# Nanobody design against a zinc-ribbon protein

The target was a zinc-ribbon domain-containing protein from Phaeocystidibacter, possibly a single domain of it: MIFFFSIGDRRHNDHGPLDEELCPFCNESHFRVLSLVRYWVTVFFIPILPYRTIWVSRCTYCSGETEIEEGELPHLKSRSDILQKAVDEDWSEEQLEDALNQSRHL

The starting nanobody, numbered sequentially along its chain, was: QVQLQESGGGLVQAGGSLRLSCAASGSIFSIDAMGWYRQAPGKQREFVAISFDDNTKYAGSVKGRFTISRDNAKNTVYLQMNSLEPEDTAVYYCNVQVDTKPYWGQGTQVTVSA

This is the structural model for those sequences.
């Protein structure tokens, strides 16, 4: 039986925004996106086996990605949720700073 | 290990065209993105163009003049550079991201004379 398969099929799901940072790829400060990336084995064009899952920070300008360490992930997820809410609800700069400070202390 | 082979640079007069190529080889399970950056003398490396997923992005200074494309069967990315200006003079670097790890080419010189 002949099987058609491929390795390294990449799927991503953007979680939300992150802060503006200097990008190591383009040397400009741009907002970043927190994104989940999954790599799959694909058989007959159907992804069937996930073999790697990572989180990345991606530059919104040049799309360069940096892998995020698992220890940082809970903080970055919380920060991303706050930033997304600030955009969705059109928060003032003061409202955003207050929310970010509260998340930092607990 | 991933190796990058860049080609297509050189000297051209203003208004001219060049096509850069970058072929990736080695232990490649997944190519996340392929793109071009450049560094002019005395300046920091800057973004030119990237192809990731089914999308492309361009730096504002090259939009409409440069076109990125890729041949996934050959793991090769191209940069077609038209209407070249002396300000485009730089070393052009290919960047290929494999499993979120970036690999950089050695660079190819592009010189645009007035």

Every structure and outcome here was computed, and none rests on a binding measurement.

## CDR2 and CDR3 contacts

Step 1. Per the model, p.Lys57Gln probably lowered affinity sharply. In CDR2, Lys57 had hydrogen-bonded to the target's Thr60 backbone and to Ser63. The variant could not be placed reliably, so its contacts were unknown. Glutamine is shorter and uncharged, which suggested that reach or positive charge mattered here.

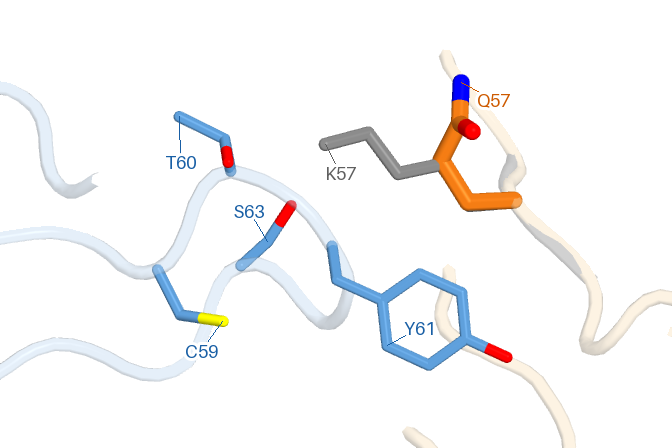
p.Lys57Gln laid onto the parent's pose near target Thr60 and Ser63, with the old side chain gray, the new one orange and target residues blue. The close-ups each come from a single predicted structure, whose polar contacts are dashed; the text counts only contacts that most of the models share.

Step 2. For the p.Phe52Arg variant, predicted binding strength grew. Phe52, in CDR2, had only rested against target Ser63. Arginine hydrogen-bonded to that residue's backbone and formed a salt bridge with target Glu65. These polar contacts apparently outweighed the nearby positive charge of target Arg10. The variant became the parent sequence, the best design so far and the basis for further swaps.

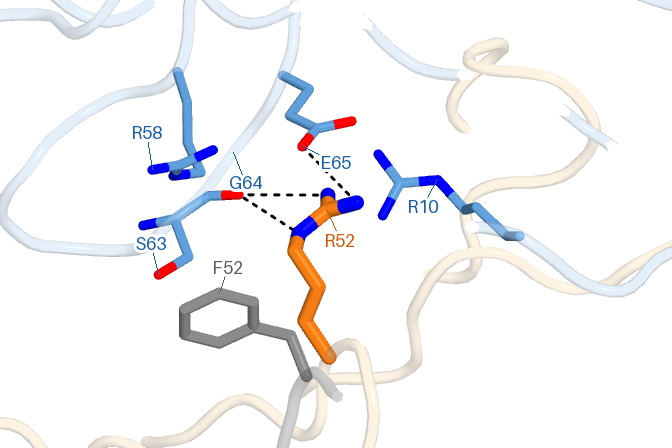
p.Phe52Arg beside target Arg10, Ser63 and Glu65.

Step 3. The computed effect of p.Asp99Glu on binding was positive. Asp99, in CDR3, had formed a salt bridge with the target's Arg52. Glutamate kept it, added a hydrogen bond from its own backbone to that arginine, lay against target Tyr39 and hydrogen-bonded to target Tyr51. The extra methylene probably let the same charge reach more partners. This swap joined the parent sequence.

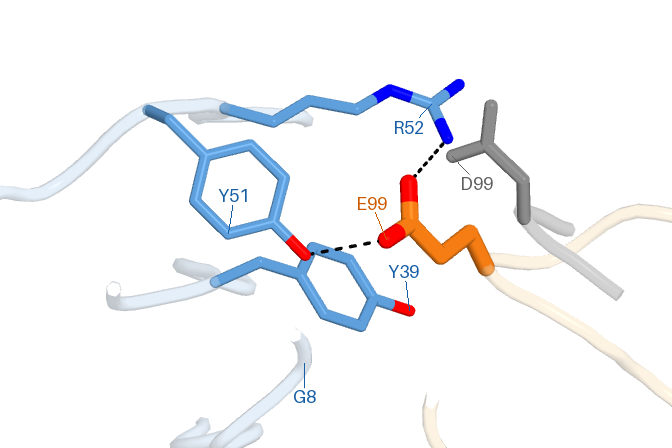
p.Asp99Glu among target Tyr39, Tyr51 and Arg52.

Step 4. With p.Lys57Arg, the modelled interaction was essentially undisturbed. Arginine kept the hydrogen bond to the target's Thr60 backbone and traded the one to Ser63 for packing and a backbone bond at Tyr61. Together with step 1, this suggested that a long, positive donor mattered more than its exact partners. The parent sequence retained lysine.

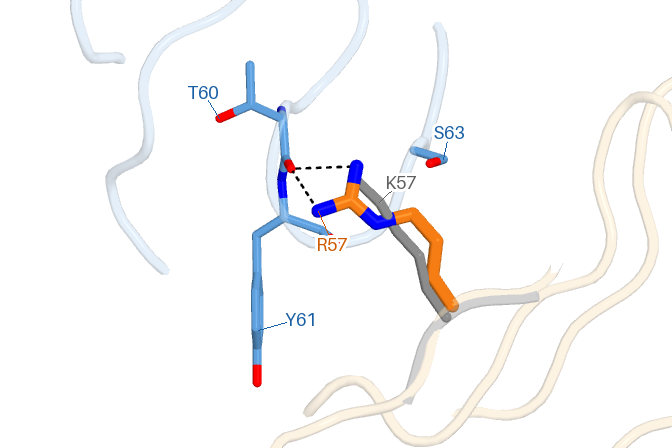
p.Lys57Arg beside target Thr60, Tyr61 and Ser63.

Step 5. p.Thr100Ser probably made little difference to predicted binding. Thr100, in CDR3, had nestled against target Ile54 and Val56. Serine, lacking the methyl group, gave up that packing but hydrogen-bonded to target Glu65, perhaps an even exchange. Threonine stayed.

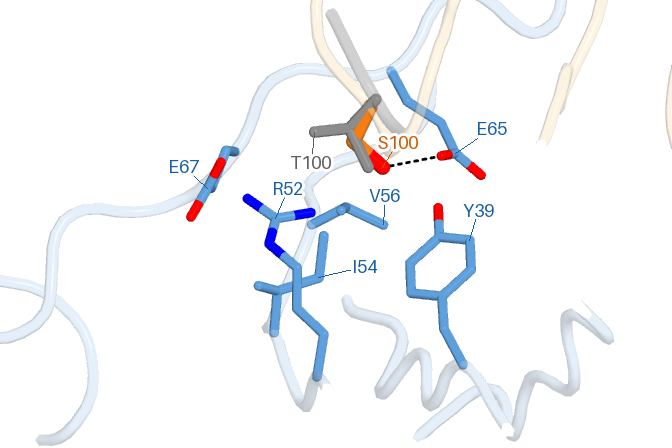
p.Thr100Ser near target Ile54, Val56 and Glu65.

Step 6. Per the model, p.Lys57Arg with p.Thr100Tyr probably lowered affinity, and the pair was dropped. Arg57 again engaged the target's Thr60 backbone and Tyr61 in place of Ser63. Tyr100 kept target Ile54, left Val56 and hydrogen-bonded to Glu67, while the binder's Glu99 lost its backbone bond to target Arg52. Since p.Lys57Arg alone had been neutral, the tyrosine was the likelier cause, its bulk perhaps shifting CDR3.

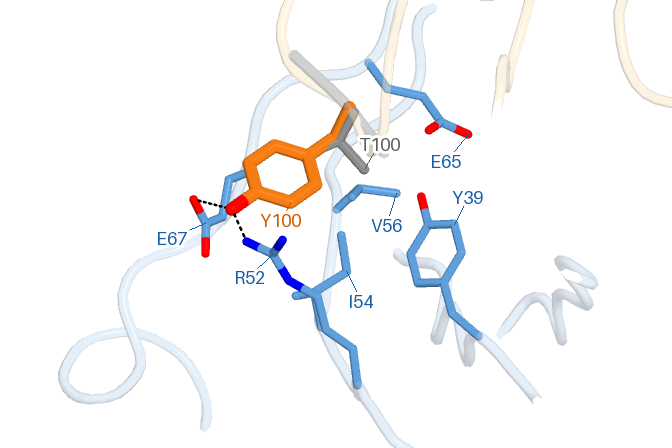
p.Thr100Tyr near target Ile54, Val56 and Glu67.

## The surface around target Phe25, Ser63 and Arg10

Step 7. For the variant with p.Ile50Leu and p.Pro102Arg, predicted binding strength shrank. Each new residue kept its predecessor's partner on the target: Ser63 for Leu50 in CDR2, and Phe25 for Arg102 in CDR3. Elsewhere, the binder's Ser30 moved its hydrogen bonding from target Gly8 to Ile7, and its Phe29 gained target Tyr51. The binder's Asp32 and Tyr37 lost packing against target Tyr39 and Cys26, respectively. These scattered shifts did not clearly explain the result, and neither swap was kept.

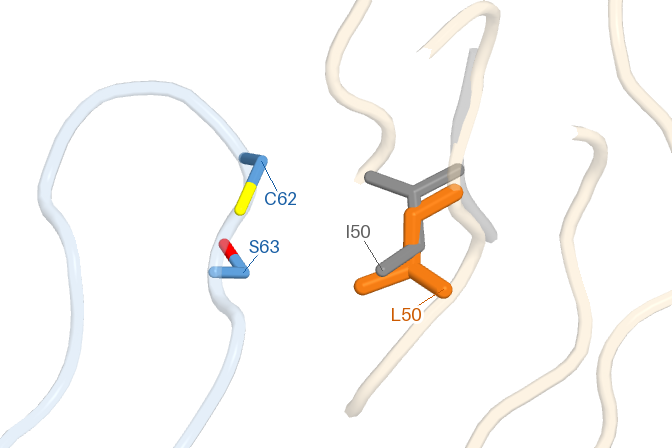
p.Ile50Leu beside target Cys62 and Ser63.

Step 8. The computed effect of p.Asp32Tyr with p.Ile50Met was strongly negative. Asp32, in CDR1, had formed a salt bridge with target Arg10 and a hydrogen bond with Tyr39, while Ile50 had touched target Ser63. No trustworthy complex emerged for the variant. Replacing a small acid with a large ring could have disrupted that polar site, but the methionine's share was unknown. Both swaps were discarded.

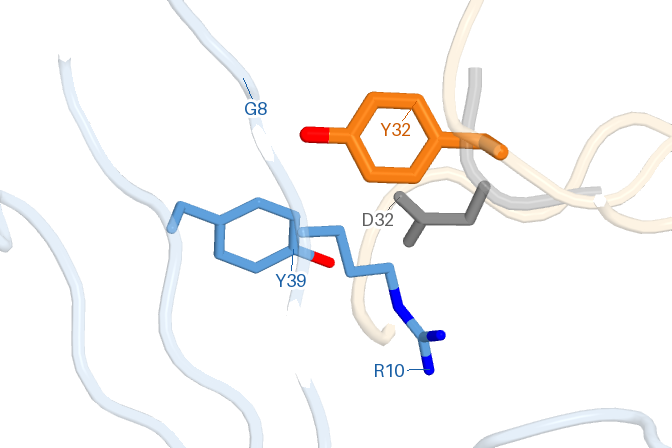
p.Asp32Tyr laid onto the parent's pose near target Arg10 and Tyr39.

Step 9. With p.Arg52Tyr, the predicted interaction held about steady. The binder lost its salt bridge to target Glu65 and its bond to the Ser63 backbone, but also the like-charge approach to Arg10. Tyrosine hydrogen-bonded to target Arg10, Arg58 and Glu65 and lay against Arg58, Ser63 and Glu65, while the binder's Ile50 gained contact with target Cys62. A positive charge at position 52 therefore seemed dispensable. The parent sequence was unchanged.

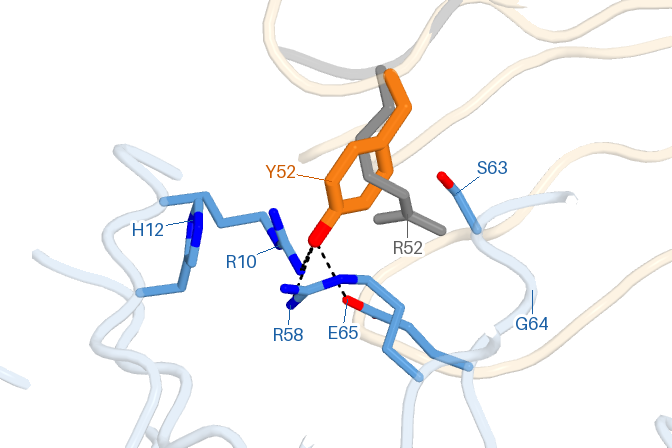
p.Arg52Tyr among target Arg10, Arg58, Ser63 and Glu65.

## CDR1 and the other loops along the target's strands

Step 10. p.Phe29Leu probably left predicted binding much as it was. In CDR1, leucine leaned on target Ile7 just as phenylalanine had, suggesting that this hydrophobic contact did not require a ring. Phe29 was retained.

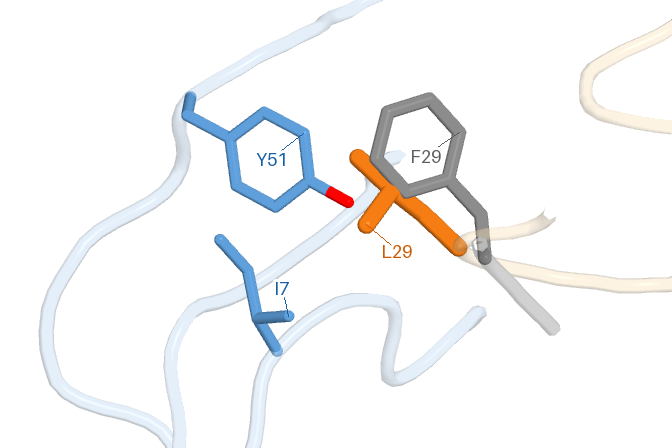
p.Phe29Leu near target Ile7 and Tyr51.

Step 11. Per the model, p.Glu99Arg probably lowered affinity severely, and it was rejected. Arginine still touched target Tyr39, but the hydrogen bonds to target Tyr51 and Arg52 disappeared, and the salt bridge became a meeting of two positive charges. The binder's Gln97 also lost its bond to the target's Glu65 backbone, and its Ser30 switched hydrogen bonding from target Gly8 to Ile7. Charge reversal was the most plausible cause, consistent with both acids having paired with target Arg52.

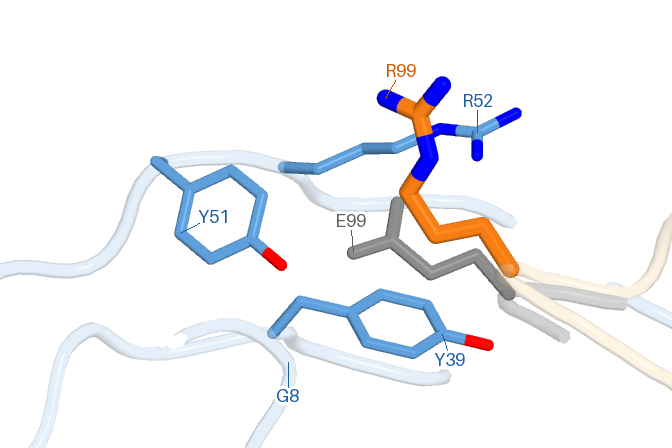
p.Glu99Arg among target Tyr39, Tyr51 and Arg52.

Step 12. For the variant with p.Phe29Val and p.Arg52Trp, predicted binding strength shrank drastically. The parent sequence had used these positions to engage target Ile7, Ser63 and Glu65, whereas the variant had no dependable placement. Valine may have been too short or tryptophan too bulky, but neither was tested alone. Neither was carried forward.

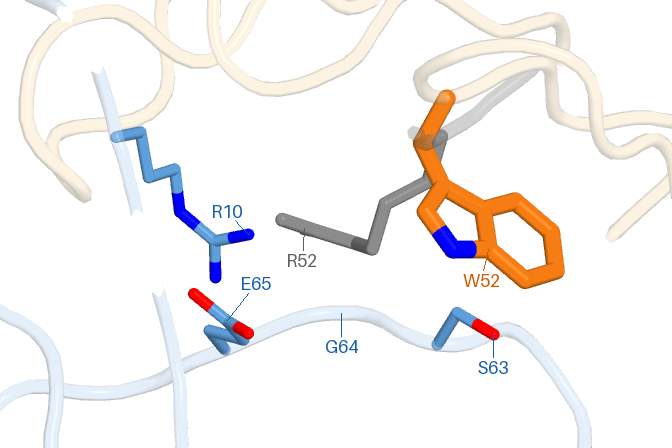
p.Arg52Trp laid onto the parent's pose near target Arg10, Ser63 and Glu65.

Step 13. The computed effect of p.Asp32Ser on binding was negative. Serine still touched target Arg10 but lost the salt bridge to it and all contact with Tyr39. The binder's Glu99 also lost hydrogen bonds to target Tyr51 and Arg52, although its Thr100 gained contact with target Glu67. Aspartate thus seemed to support a polar network extending to CDR3, worth the cost of sitting near the target's acidic Glu65. It stayed.

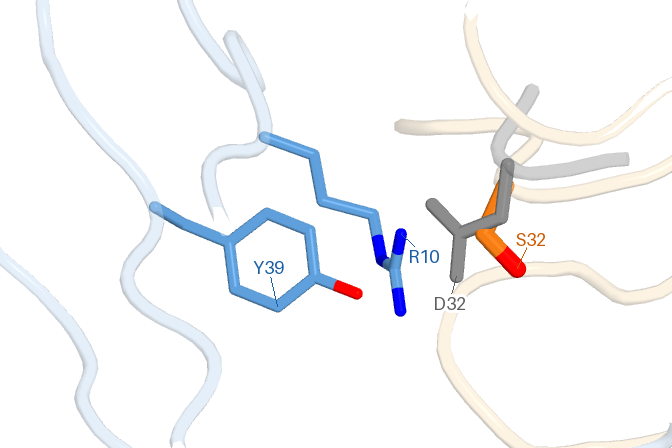
p.Asp32Ser beside target Arg10 and Tyr39.

Step 14. Due to p.Gln97Met and p.Thr100Trp together, the modelled interaction was badly undermined. Gln97, in CDR3, had rested on target Phe25 and hydrogen-bonded to the Glu65 backbone, while Thr100 had met target Ile54 and Val56. The variant's position on the target was too uncertain to read contacts from. Methionine could not have supplied that hydrogen bond, and tryptophan may have crowded the site, but their effects could not be separated. The parent sequence stood.

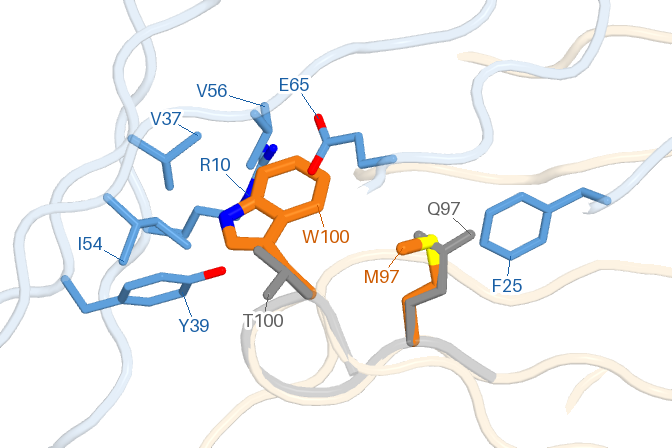
p.Gln97Met and p.Thr100Trp laid onto the parent's pose near target Phe25, Ile54, Val56 and Glu65.

Step 15. p.Phe29Lys with p.Asn95Pro probably impaired predicted binding. Lys29 only grazed target Ile7 and Gly8, and Pro95, in CDR3, made no consistent contact where asparagine had touched target Phe25. Either loss could have mattered, as could proline's restriction of the backbone. The pair was set aside.

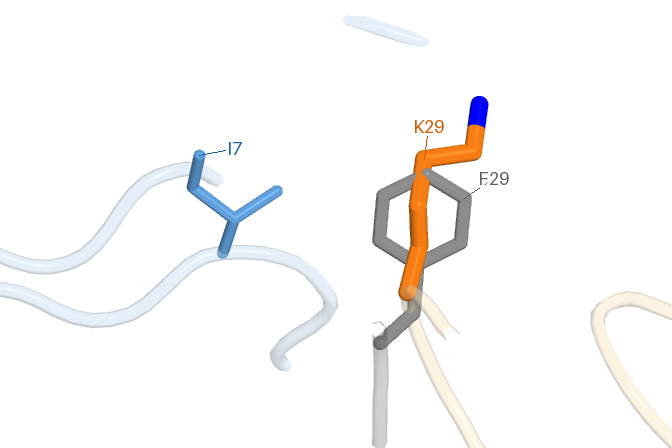
p.Phe29Lys beside target Ile7.

Step 16. Per the model, p.Ser30Asp with p.Arg52Leu probably boosted affinity. In CDR1, Asp30 stayed against target Gly8 but replaced serine's hydrogen bond there with a backbone-to-backbone bond to Ile7. Leu52 gave up target Ser63 and Glu65 and settled against Arg10, removing a like-charge pairing. The binder's Phe29 gained packing on target Tyr51, and its Asp53 on target Arg10 and His12. Meanwhile, its Asp32 lost the salt bridge to Arg10 but no longer sat close to target Glu65, and its Glu99 lost the backbone bond to target Arg52. Closer packing and less repulsion may have outweighed the losses, though neither swap could be credited alone. Both were kept.

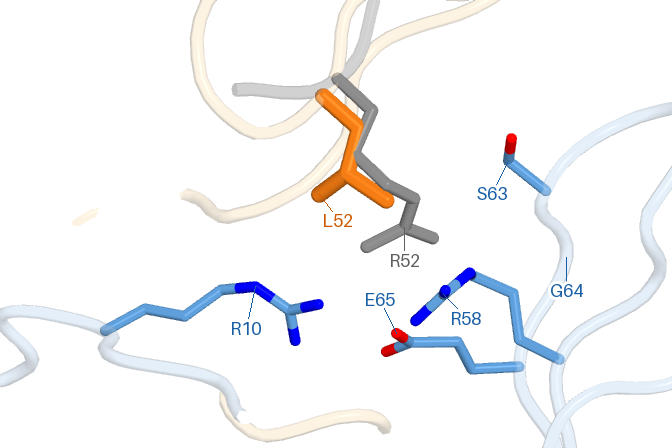
p.Arg52Leu near target Arg10, Ser63 and Glu65.

## The interface as a whole

Step 16 gave the best design overall, with a confidently modelled interface and much better predicted binding than the start. It carried p.Ser30Asp, p.Phe52Leu and p.Asp99Glu: QVQLQESGGGLVQAGGSLRLSCAASGSIFDIDAMGWYRQAPGKQREFVAISLDDNTKYAGSVKGRFTISRDNAKNTVYLQMNSLEPEDTAVYYCNVQVETKPYWGQGTQVTVSA

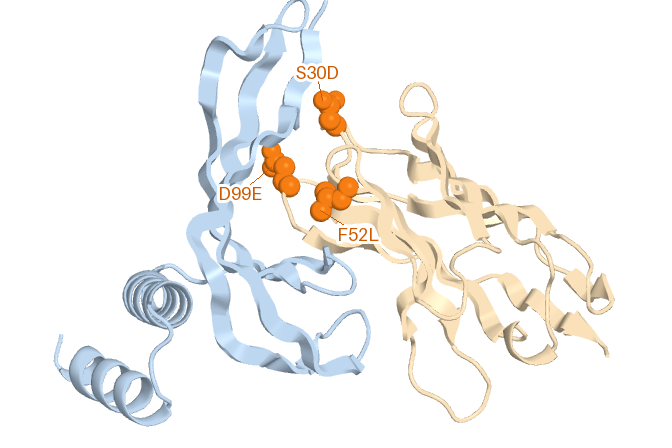
The final complex, with the target pale blue, the binder pale orange and side chains that differ from the start as orange spheres.

The predictions favored acids facing the target's arginines. The clearest case was binder position 99, opposite target Arg52, where glutamate surpassed aspartate and arginine fared very poorly. The binder's Asp53 paired with target Arg10. Beside that arginine, Asp32 outperformed serine and kept its hydrogen bond to target Tyr39 even after its salt bridge was gone.

They also favored lysine or arginine at binder position 57, facing the target's Thr60 backbone, and phenylalanine or leucine at 29, against target Ile7. Small threonine or serine suited position 100. At 52, arginine and tyrosine were comparable, and leucine combined with Asp30 did best.

The target's loops around Phe25 and Cys62 were covered by the binder's framework residues Tyr37, Arg45, Phe47 and Trp104, which were never varied. Ile50, Asn95, Gln97 and Pro102 completed that surface, and every paired swap involving them fared worse.

The predictions argued against positive charge at binder position 99, glutamine at 57 and removing the acid at 32. Less certainly, because the evidence came from paired swaps, they disfavored large rings at 100, tryptophan at 52, and valine or lysine at 29.